The starting design was a nanobody (VHH) set against the helices and adjoining loops of a TrmB family transcriptional regulator from Enterobacterales.

Target sequence: MLNQNDMTKDASVVLACLTRLNWWSAGHLAELISMSEARCQFILTQLAMAGLVEEDREVNKFRRC

Starting nanobody: QLQLVESGGGLVQAGGSMRLSCAASGSVSNYMMGWHRQAPGKQRELVAAIVNGETFYDDSVKGRFTISRDNTKNTVYLQMNSLKVEDTAVYYCARIDLNRYPERYWGQGTQVTVSS

Co-folded model of the target and the binder:
Amino acid sequence: MLNQNDMTKDASVVLACLTRLNWWSAGHLAELISMSEARCQFILTQLAMAGLVEEDREVNKFRRC
Amino acid sequence: QLQLVESGGGLVQAGGSMRLSCAASGSVSNYMMGWHRQAPGKQRELVAAIVNGETFYDDSVKGRFTISRDNTKNTVYLQMNSLKVEDTAVYYCARIDLNRYPERYWGQGTQVTVSS
């Protein structure tokens, strides 16, 4: 289980990389910021559940709300 | 085509300091600029980034490393203090365009070796 400090820092980096203009897949974003895809996907899903990120489930992509 | 050239690496004793530079052939304003590193046999990791006026650091370097940017010289810096043997790696500068097509450019890297 990720500790709260690790998730907050990594979540902040992921959120800072997202804009409202572009949709990003977890894999592409993970590659760009040198993070594992699994961790990036987990963070994006958590940010989406928190209402900070919008998910397009048809194409499995994310953008900032 | 954008070119990024890292410099400033070399051999340094533990506890020492070193400053890396990343000279870009184009603008570094309005992009995510980052330093990544890759130690032998390890996956590449993001060390520090500057984006939208904010800075982010990996926990292993927070308080010891500082990223900065000089937009007039199209240059990004990484000041590394209190160096440890585990900081030994090839350090890469990256520029990422977050507002258009997501595209990343890498430099060729500069070796940092910290001896005990």
């Amino acid at each position: 289980m990720l500790n709260q400090n690790d998730m907050t820092k990594d979540a902040s980096v992921v959120l800072a990389c997202l804009t409202r203009l572009n949709w990003w897949s977890a894999g592409h974003l993970a590659e760009l910021i040198s993070m594992s895809e699994a961790r990036c996907q987990f963070i994006l899903t958590q940010l989406a559940m928190a209402g900070l990120v919008e998910e397009d489930r048809e194409v499995n992509k994310f953008r900032r709300c | 085509q954008l070119q990024l050239v890292e410099s400033g690496g070399g051999l340094v004793q533990a506890g020492g300091s070193m400053r890396l530079s990343c000279a870009a052939s184009g603008s570094v304003s309005n992009y995510m600029m980052g330093w990544h590193r890759q130690a032998p046999g390890k996956q590449r990791e993001l060390v520090a980034a500057i984006v939208n006026g904010e800075t982010f650091y990996d926990d292993s370097v927070k308080g010891r490393f500082t990223i900065s940017r000089d937009n007039t010289k199209n240059t990004v810096y990484l000041q590394m203090n209190s160096l440890k043997v585990e900081d030994t790696a090839v350090y890469y500068c990256a520029r990422i365009d977050l507002n258009r097509y997501p595209e990343r450019y890498w430099g060729q890297g500069t070796q940092v070796t910290v001896s005990s």

Every structure and binding outcome described here was computed, not measured. Residues are numbered sequentially along each chain, not by an antibody scheme.

In CDR1, Met32 rested on target Cys17. In CDR2, Phe56 covered target Ser12, Val13 and Ala16, and Asp58 formed a salt bridge with target Lys9. CDR3 reached target Cys17, Asn22, Trp24, His28, Glu31 and Leu32. From the framework, Leu46 met target Val13, while His36 touched target Ile33 and hydrogen-bonded to Ser34. This design was the reference until a mutant outranked it.

For binding to the target, D58Y/N99F was predicted to be harmful. Binder Asp58 had paired with target Lys9, and binder Asn99 had made a backbone hydrogen bond to target Asn22. The mutant could not be placed reliably. Losing the charge pair may have mattered, but the two substitutions were not separated.

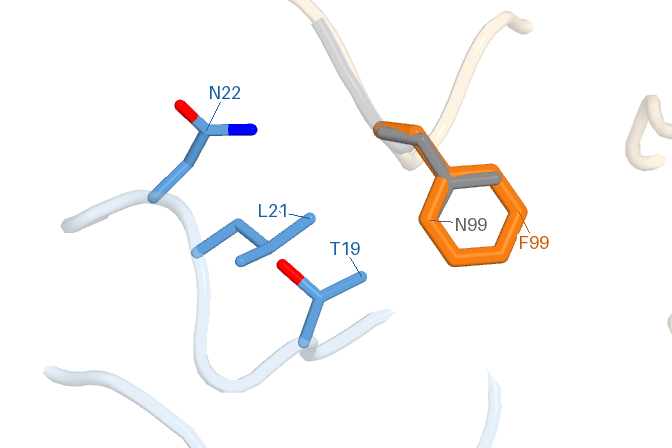
N99F beside target Thr19, Leu21 and Asn22, with the old side chain gray, the new one orange and target residues blue. In every panel, a dashed line is a polar contact in that particular model; the discussion ignores those that don't recur across predictions.

As a result of N52Q/R104D, computed affinity decreased. Binder Asn52 had only grazed target Ala16, whereas binder Arg104 had touched target Leu32 and held Glu31 by a salt bridge and a hydrogen bond to its backbone. No dependable pose emerged, though an aspartate facing that glutamate would plausibly be repelled.

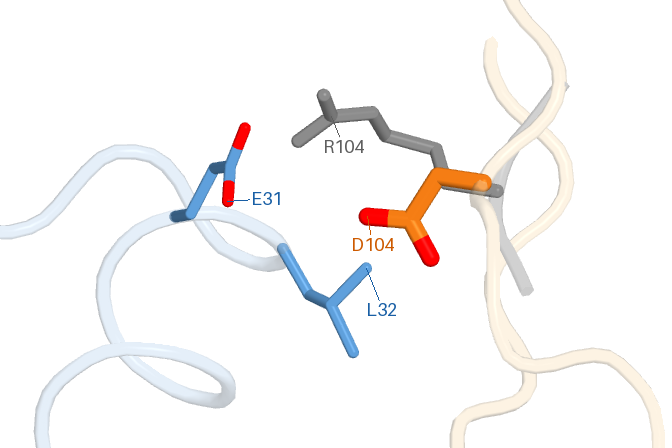
R104D laid onto the reference pose, near target Glu31 and Leu32.

The M32F change hurt predicted binding. Binder Met32 had lain against target Cys17, and the mutant's placement was uncertain. A rigid ring may have fitted this arrangement less easily than flexible methionine.

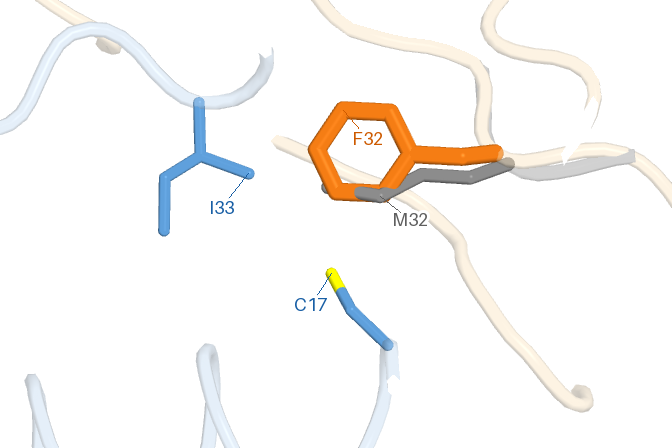
M32F with target Cys17 and Ile33.

For modelled binding, N99S was inconsequential, and it was not kept. The hydrogen bond to target Asn22 survived, as suited a bond made through the backbone, although binder Pro102 lost touch with target His28.

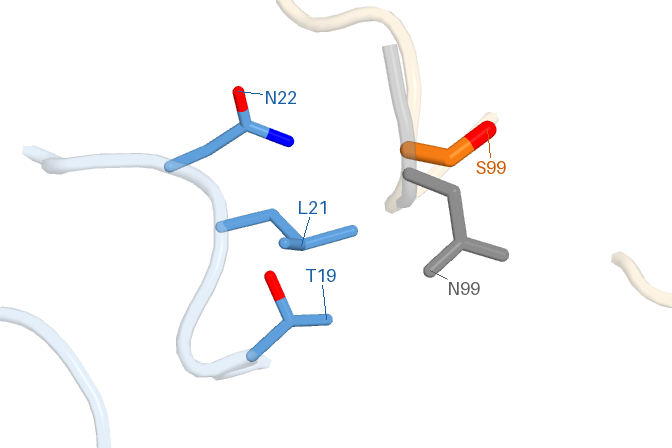
N99S with target Thr19, Leu21 and Asn22.

With D58N/P102K, expected affinity fell. The substitutions removed the charge that had paired with target Lys9 and the proline ring that had leaned on target Trp24 and His28. Either loss could have contributed, and there was no trustworthy pose to inspect.

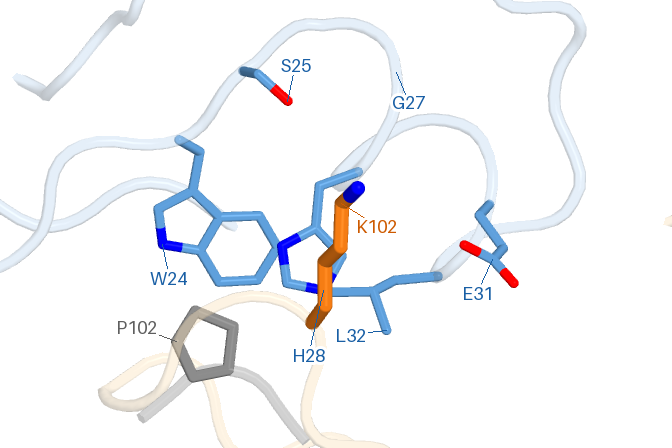
P102K laid onto the reference pose, near target Trp24, His28 and Glu31.

The I96W/L98F change was predicted to hurt binding. Binder Ile96 had contacted target Leu32, and binder Leu98 had met target Cys17 while making a backbone hydrogen bond to Asn22. Two aromatic rings may have overfilled this space, but the complex was too uncertain to confirm it.

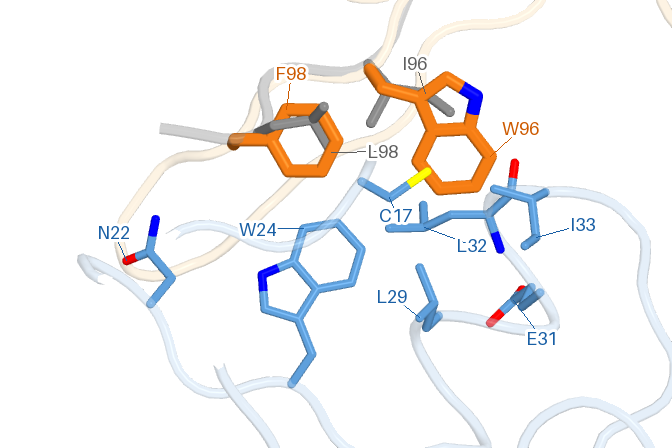
I96W/L98F laid onto the reference pose, near target Cys17, Asn22, Trp24 and Leu32.

For predicted binding, N30S made little difference, and the reference stood. Neither asparagine nor serine at this CDR1 position kept a consistent contact with the target.

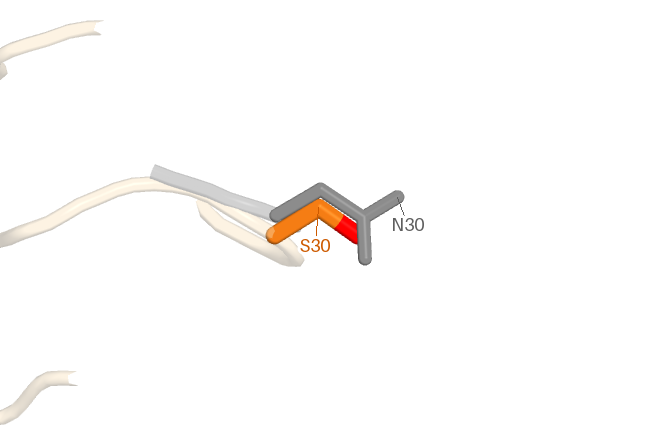
N30S, with no target residue close enough to be drawn.

As a result of I96T/Y101P, computed affinity increased, and this mutant became the reference. Binder Tyr101 had lacked a steady partner, but Pro101 settled against target Asn22. The smaller binder Thr96 only brushed target Leu32, where isoleucine had packed.

The whole pose also shifted. Binder Met32 moved from target Cys17 to Leu32, and binder His36 let go of target Ile33 and Ser34. Binder Glu54 gained a salt bridge with target Lys9 and contact with Ala16. Proline restricts a backbone and threonine frees space, so either might have allowed the new seating.

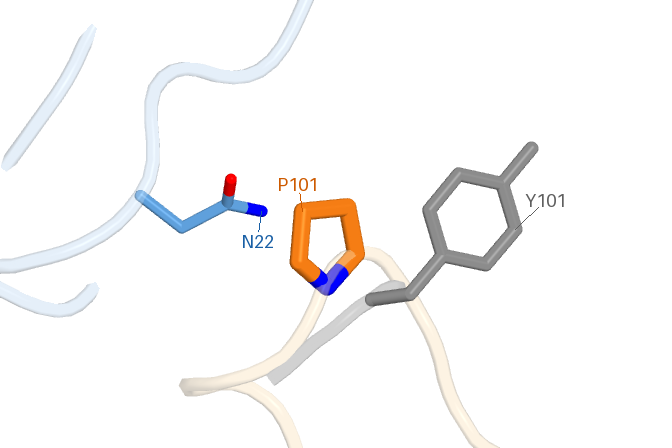
Y101P with target Asn22.

The F56K change helped modelled binding and was carried into the reference. In the shifted pose, binder Phe56 had lain on target Val13 and Ile33. Lysine kept the Val13 contact, and binder Leu46 gained one with target Ser34. However, binder Glu54 and Thr55 lost their bonds to target Lys9, and binder Leu98 left target Trp24. Lysine can pack with its hydrocarbon stem while its charge stays in water, but the contacts did not clearly explain the gain.

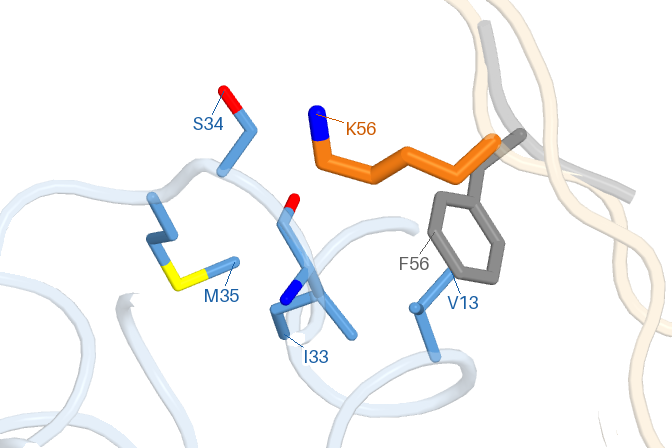
F56K with target Val13, Ile33, Ser34 and Met35.

For binding to the target, V51M/E54H was predicted to be very harmful. Binder Val51 had sat on target Ala16, and binder Glu54 had stretched along target Ser12, Val13 and Ala16. The mutant had no reliable placement. Bulkier side chains may have crowded this helix, and an acid near target Lys9 was also lost.

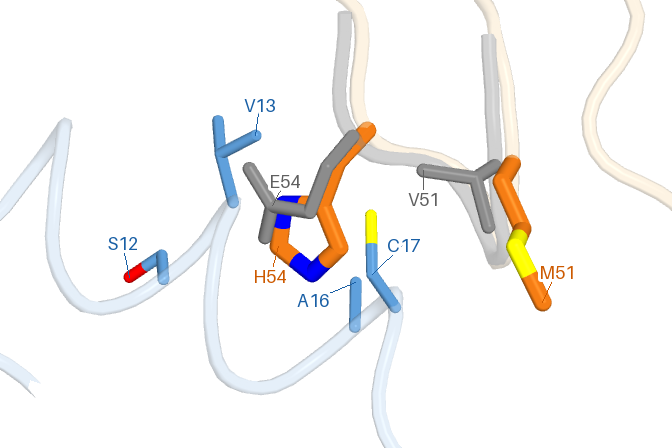
V51M/E54H laid onto the reference pose, near target Ser12, Val13, Ala16 and Cys17.

With M32N/K56E, expected affinity dropped sharply. Binder Met32 and Lys56 had contacted target Leu32 and Val13, respectively, and no convincing pose remained. A short polar amide would cover leucine poorly, and the charge reversal added an acid close to binder Glu54 and Asp58. Neither effect was isolated.

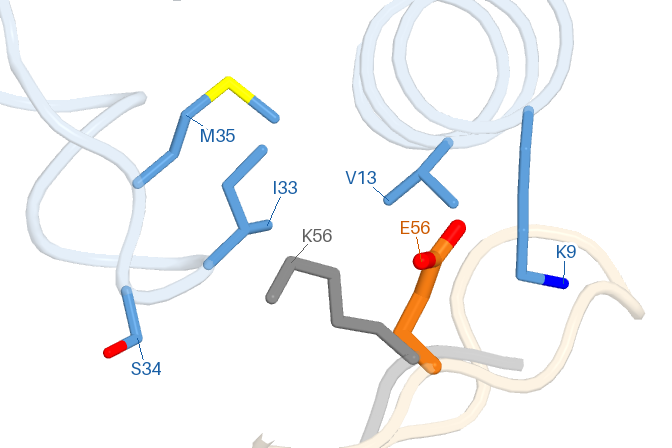
K56E laid onto the reference pose, near target Lys9, Val13 and Ile33.

The L98T change hurt computed binding. Binder Leu98 had pressed against target Cys17, whereas threonine only skimmed target Cys17, Thr19, Asn22, Trp24 and Leu32. Closer contact between binder Thr96 and target Leu32 did not compensate, suggesting that position 98 needed leucine's nonpolar reach.

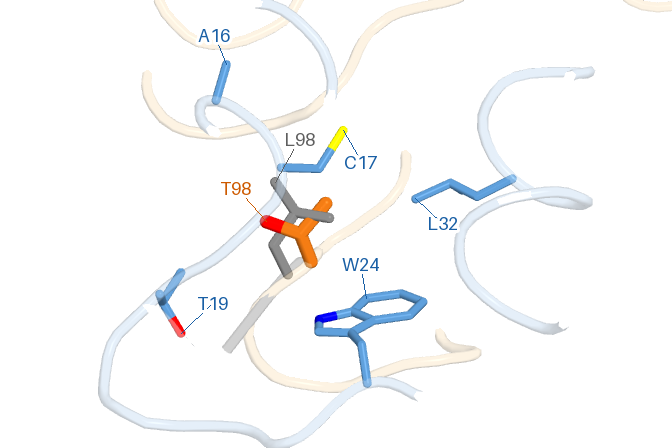
L98T with target Cys17, Thr19, Trp24 and Leu32.

For predicted binding, M32F was beneficial on this background, and it joined the reference. Methionine had reached only target Leu32, while phenylalanine spanned target Cys17, Leu32 and Ile33. Binder Lys56 also gained contact with target Ile33, as did binder Thr96 with target Leu32. The same substitution had set back the starting design, so the intervening substitutions and shifted pose probably let the ring fit this hydrophobic patch.

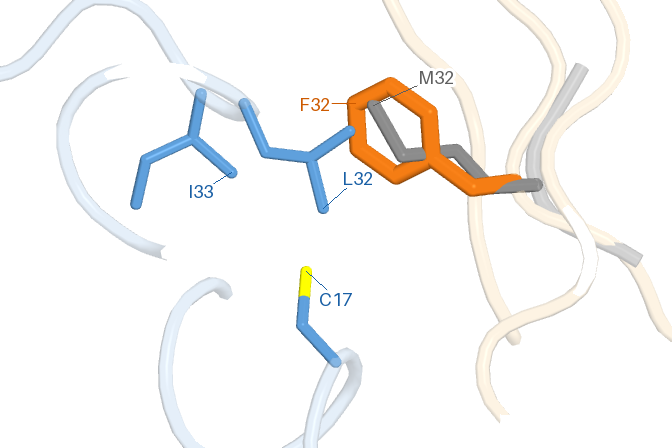
M32F with target Cys17, Leu32 and Ile33.

As a result of F32W, modelled affinity decreased. Tryptophan stayed on target Leu32 and hydrogen-bonded to its backbone, but gave up Cys17 and Ile33. Binder Lys56 left target Val13 and, along with binder Asp58, hydrogen-bonded to target Ser34. The added polar bonds apparently did not repay the lost nonpolar packing.

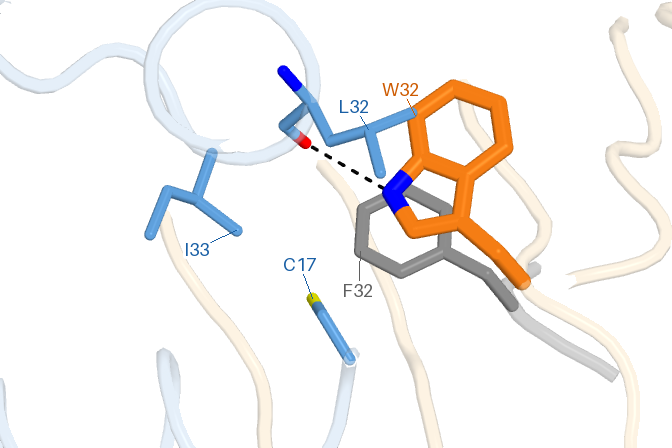
F32W with target Cys17, Leu32 and Ile33.

The F32M/N99D change hurt predicted binding badly. Methionine retained target Leu32 and Ile33 but not Cys17. Aspartate kept the hydrogen bond to target Thr19 and the contact with Leu21, but no longer packed against Thr19. Binder Lys56 lost its hydrogen bond to the backbone of target Ile33, and binder Pro101 parted from target Trp24. The earlier comparison of methionine and phenylalanine in this pose suggested that removing the ring explained some of the decline, leaving aspartate's share unknown.

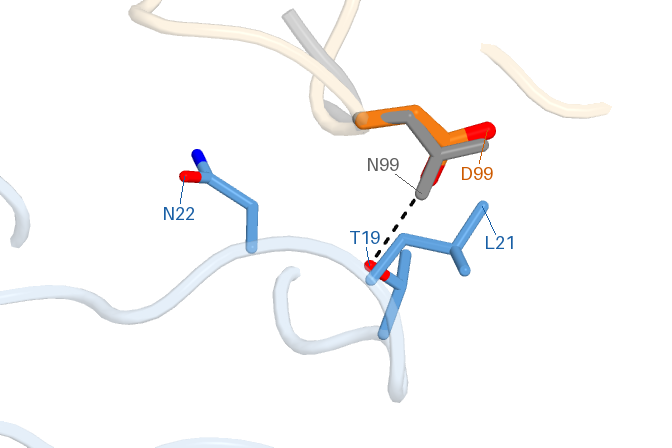
N99D with target Thr19, Leu21 and Asn22.

For computed binding, N52R/N99Q was very harmful. Binder Asn52 had hydrogen-bonded to the backbone of target Ala16, and binder Asn99 had bonded to target Thr19 while nestling against it and Leu21. Longer side chains may have overshot these close partners, although the mutant's pose was too doubtful to tell.

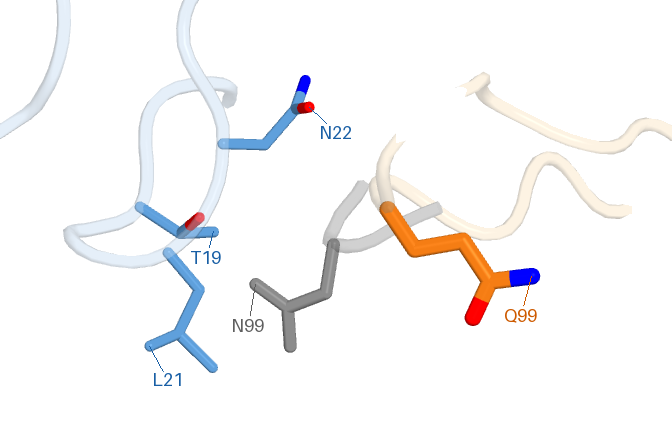
N99Q laid onto the reference pose, near target Thr19, Leu21 and Asn22.

With N99Y, predicted affinity decreased. Tyrosine still touched target Leu21 but lost both the hydrogen bond and the packing that asparagine had made with target Thr19. This single substitution suggested that the loop preferred a compact polar partner.

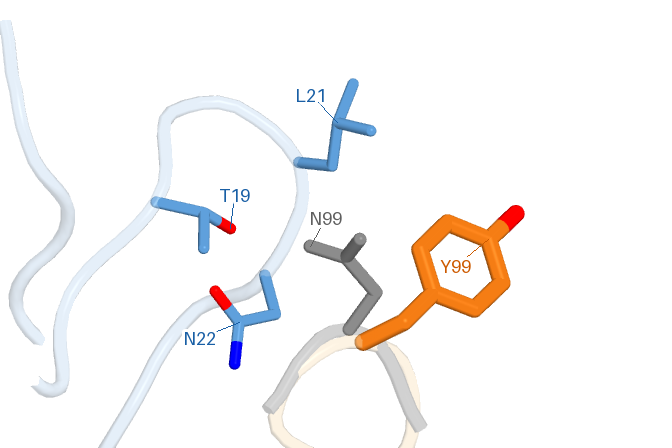
N99Y with target Thr19, Leu21 and Asn22.

The best design overall carried M32F/F56K/I96T/Y101P. Its predicted binding was far better than that of the start, and its interface was modelled with confidence.

Final nanobody: QLQLVESGGGLVQAGGSMRLSCAASGSVSNYFMGWHRQAPGKQRELVAAIVNGETKYDDSVKGRFTISRDNTKNTVYLQMNSLKVEDTAVYYCARTDLNRPPERYWGQGTQVTVSS

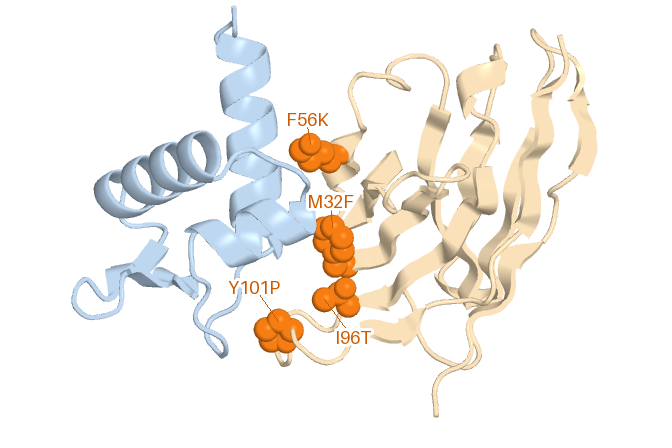
The final complex, with the target pale blue, the binder pale orange and side chains that differ from the start as orange spheres.

The predictions favored a binder that covered the target's hydrophobic Cys17, Leu32 and Ile33 with well-fitted side chains. Binder Phe32 spanned this patch, flanked by Leu98 and Thr96, while binder Pro101 lay on target Asn22 and Trp24. Thr96 and Pro101 were favored as a pair, and phenylalanine was favored at position 32 only on the background that held them and Lys56.

Along the target helix from Lys9 to Ala16, the preferred binder offered compact Val51, an Asn52 able to bond to the target backbone, and Glu54 and Thr55, both bonded to target Lys9 again in the final model. Lysine outranked phenylalanine at binder position 56, lying across target Val13 and Ile33, and binder Leu46 supported it at target Ile33 and Ser34. At target Thr19 and Leu21, the models favored the small, neutral amide of binder Asn99.

In this pose, the predictions argued against tryptophan or methionine at binder position 32, threonine at 98 and tyrosine at 99. They also strongly disfavored V51M/E54H, M32N/K56E, F32M/N99D and N52R/N99Q, each judged as a pair.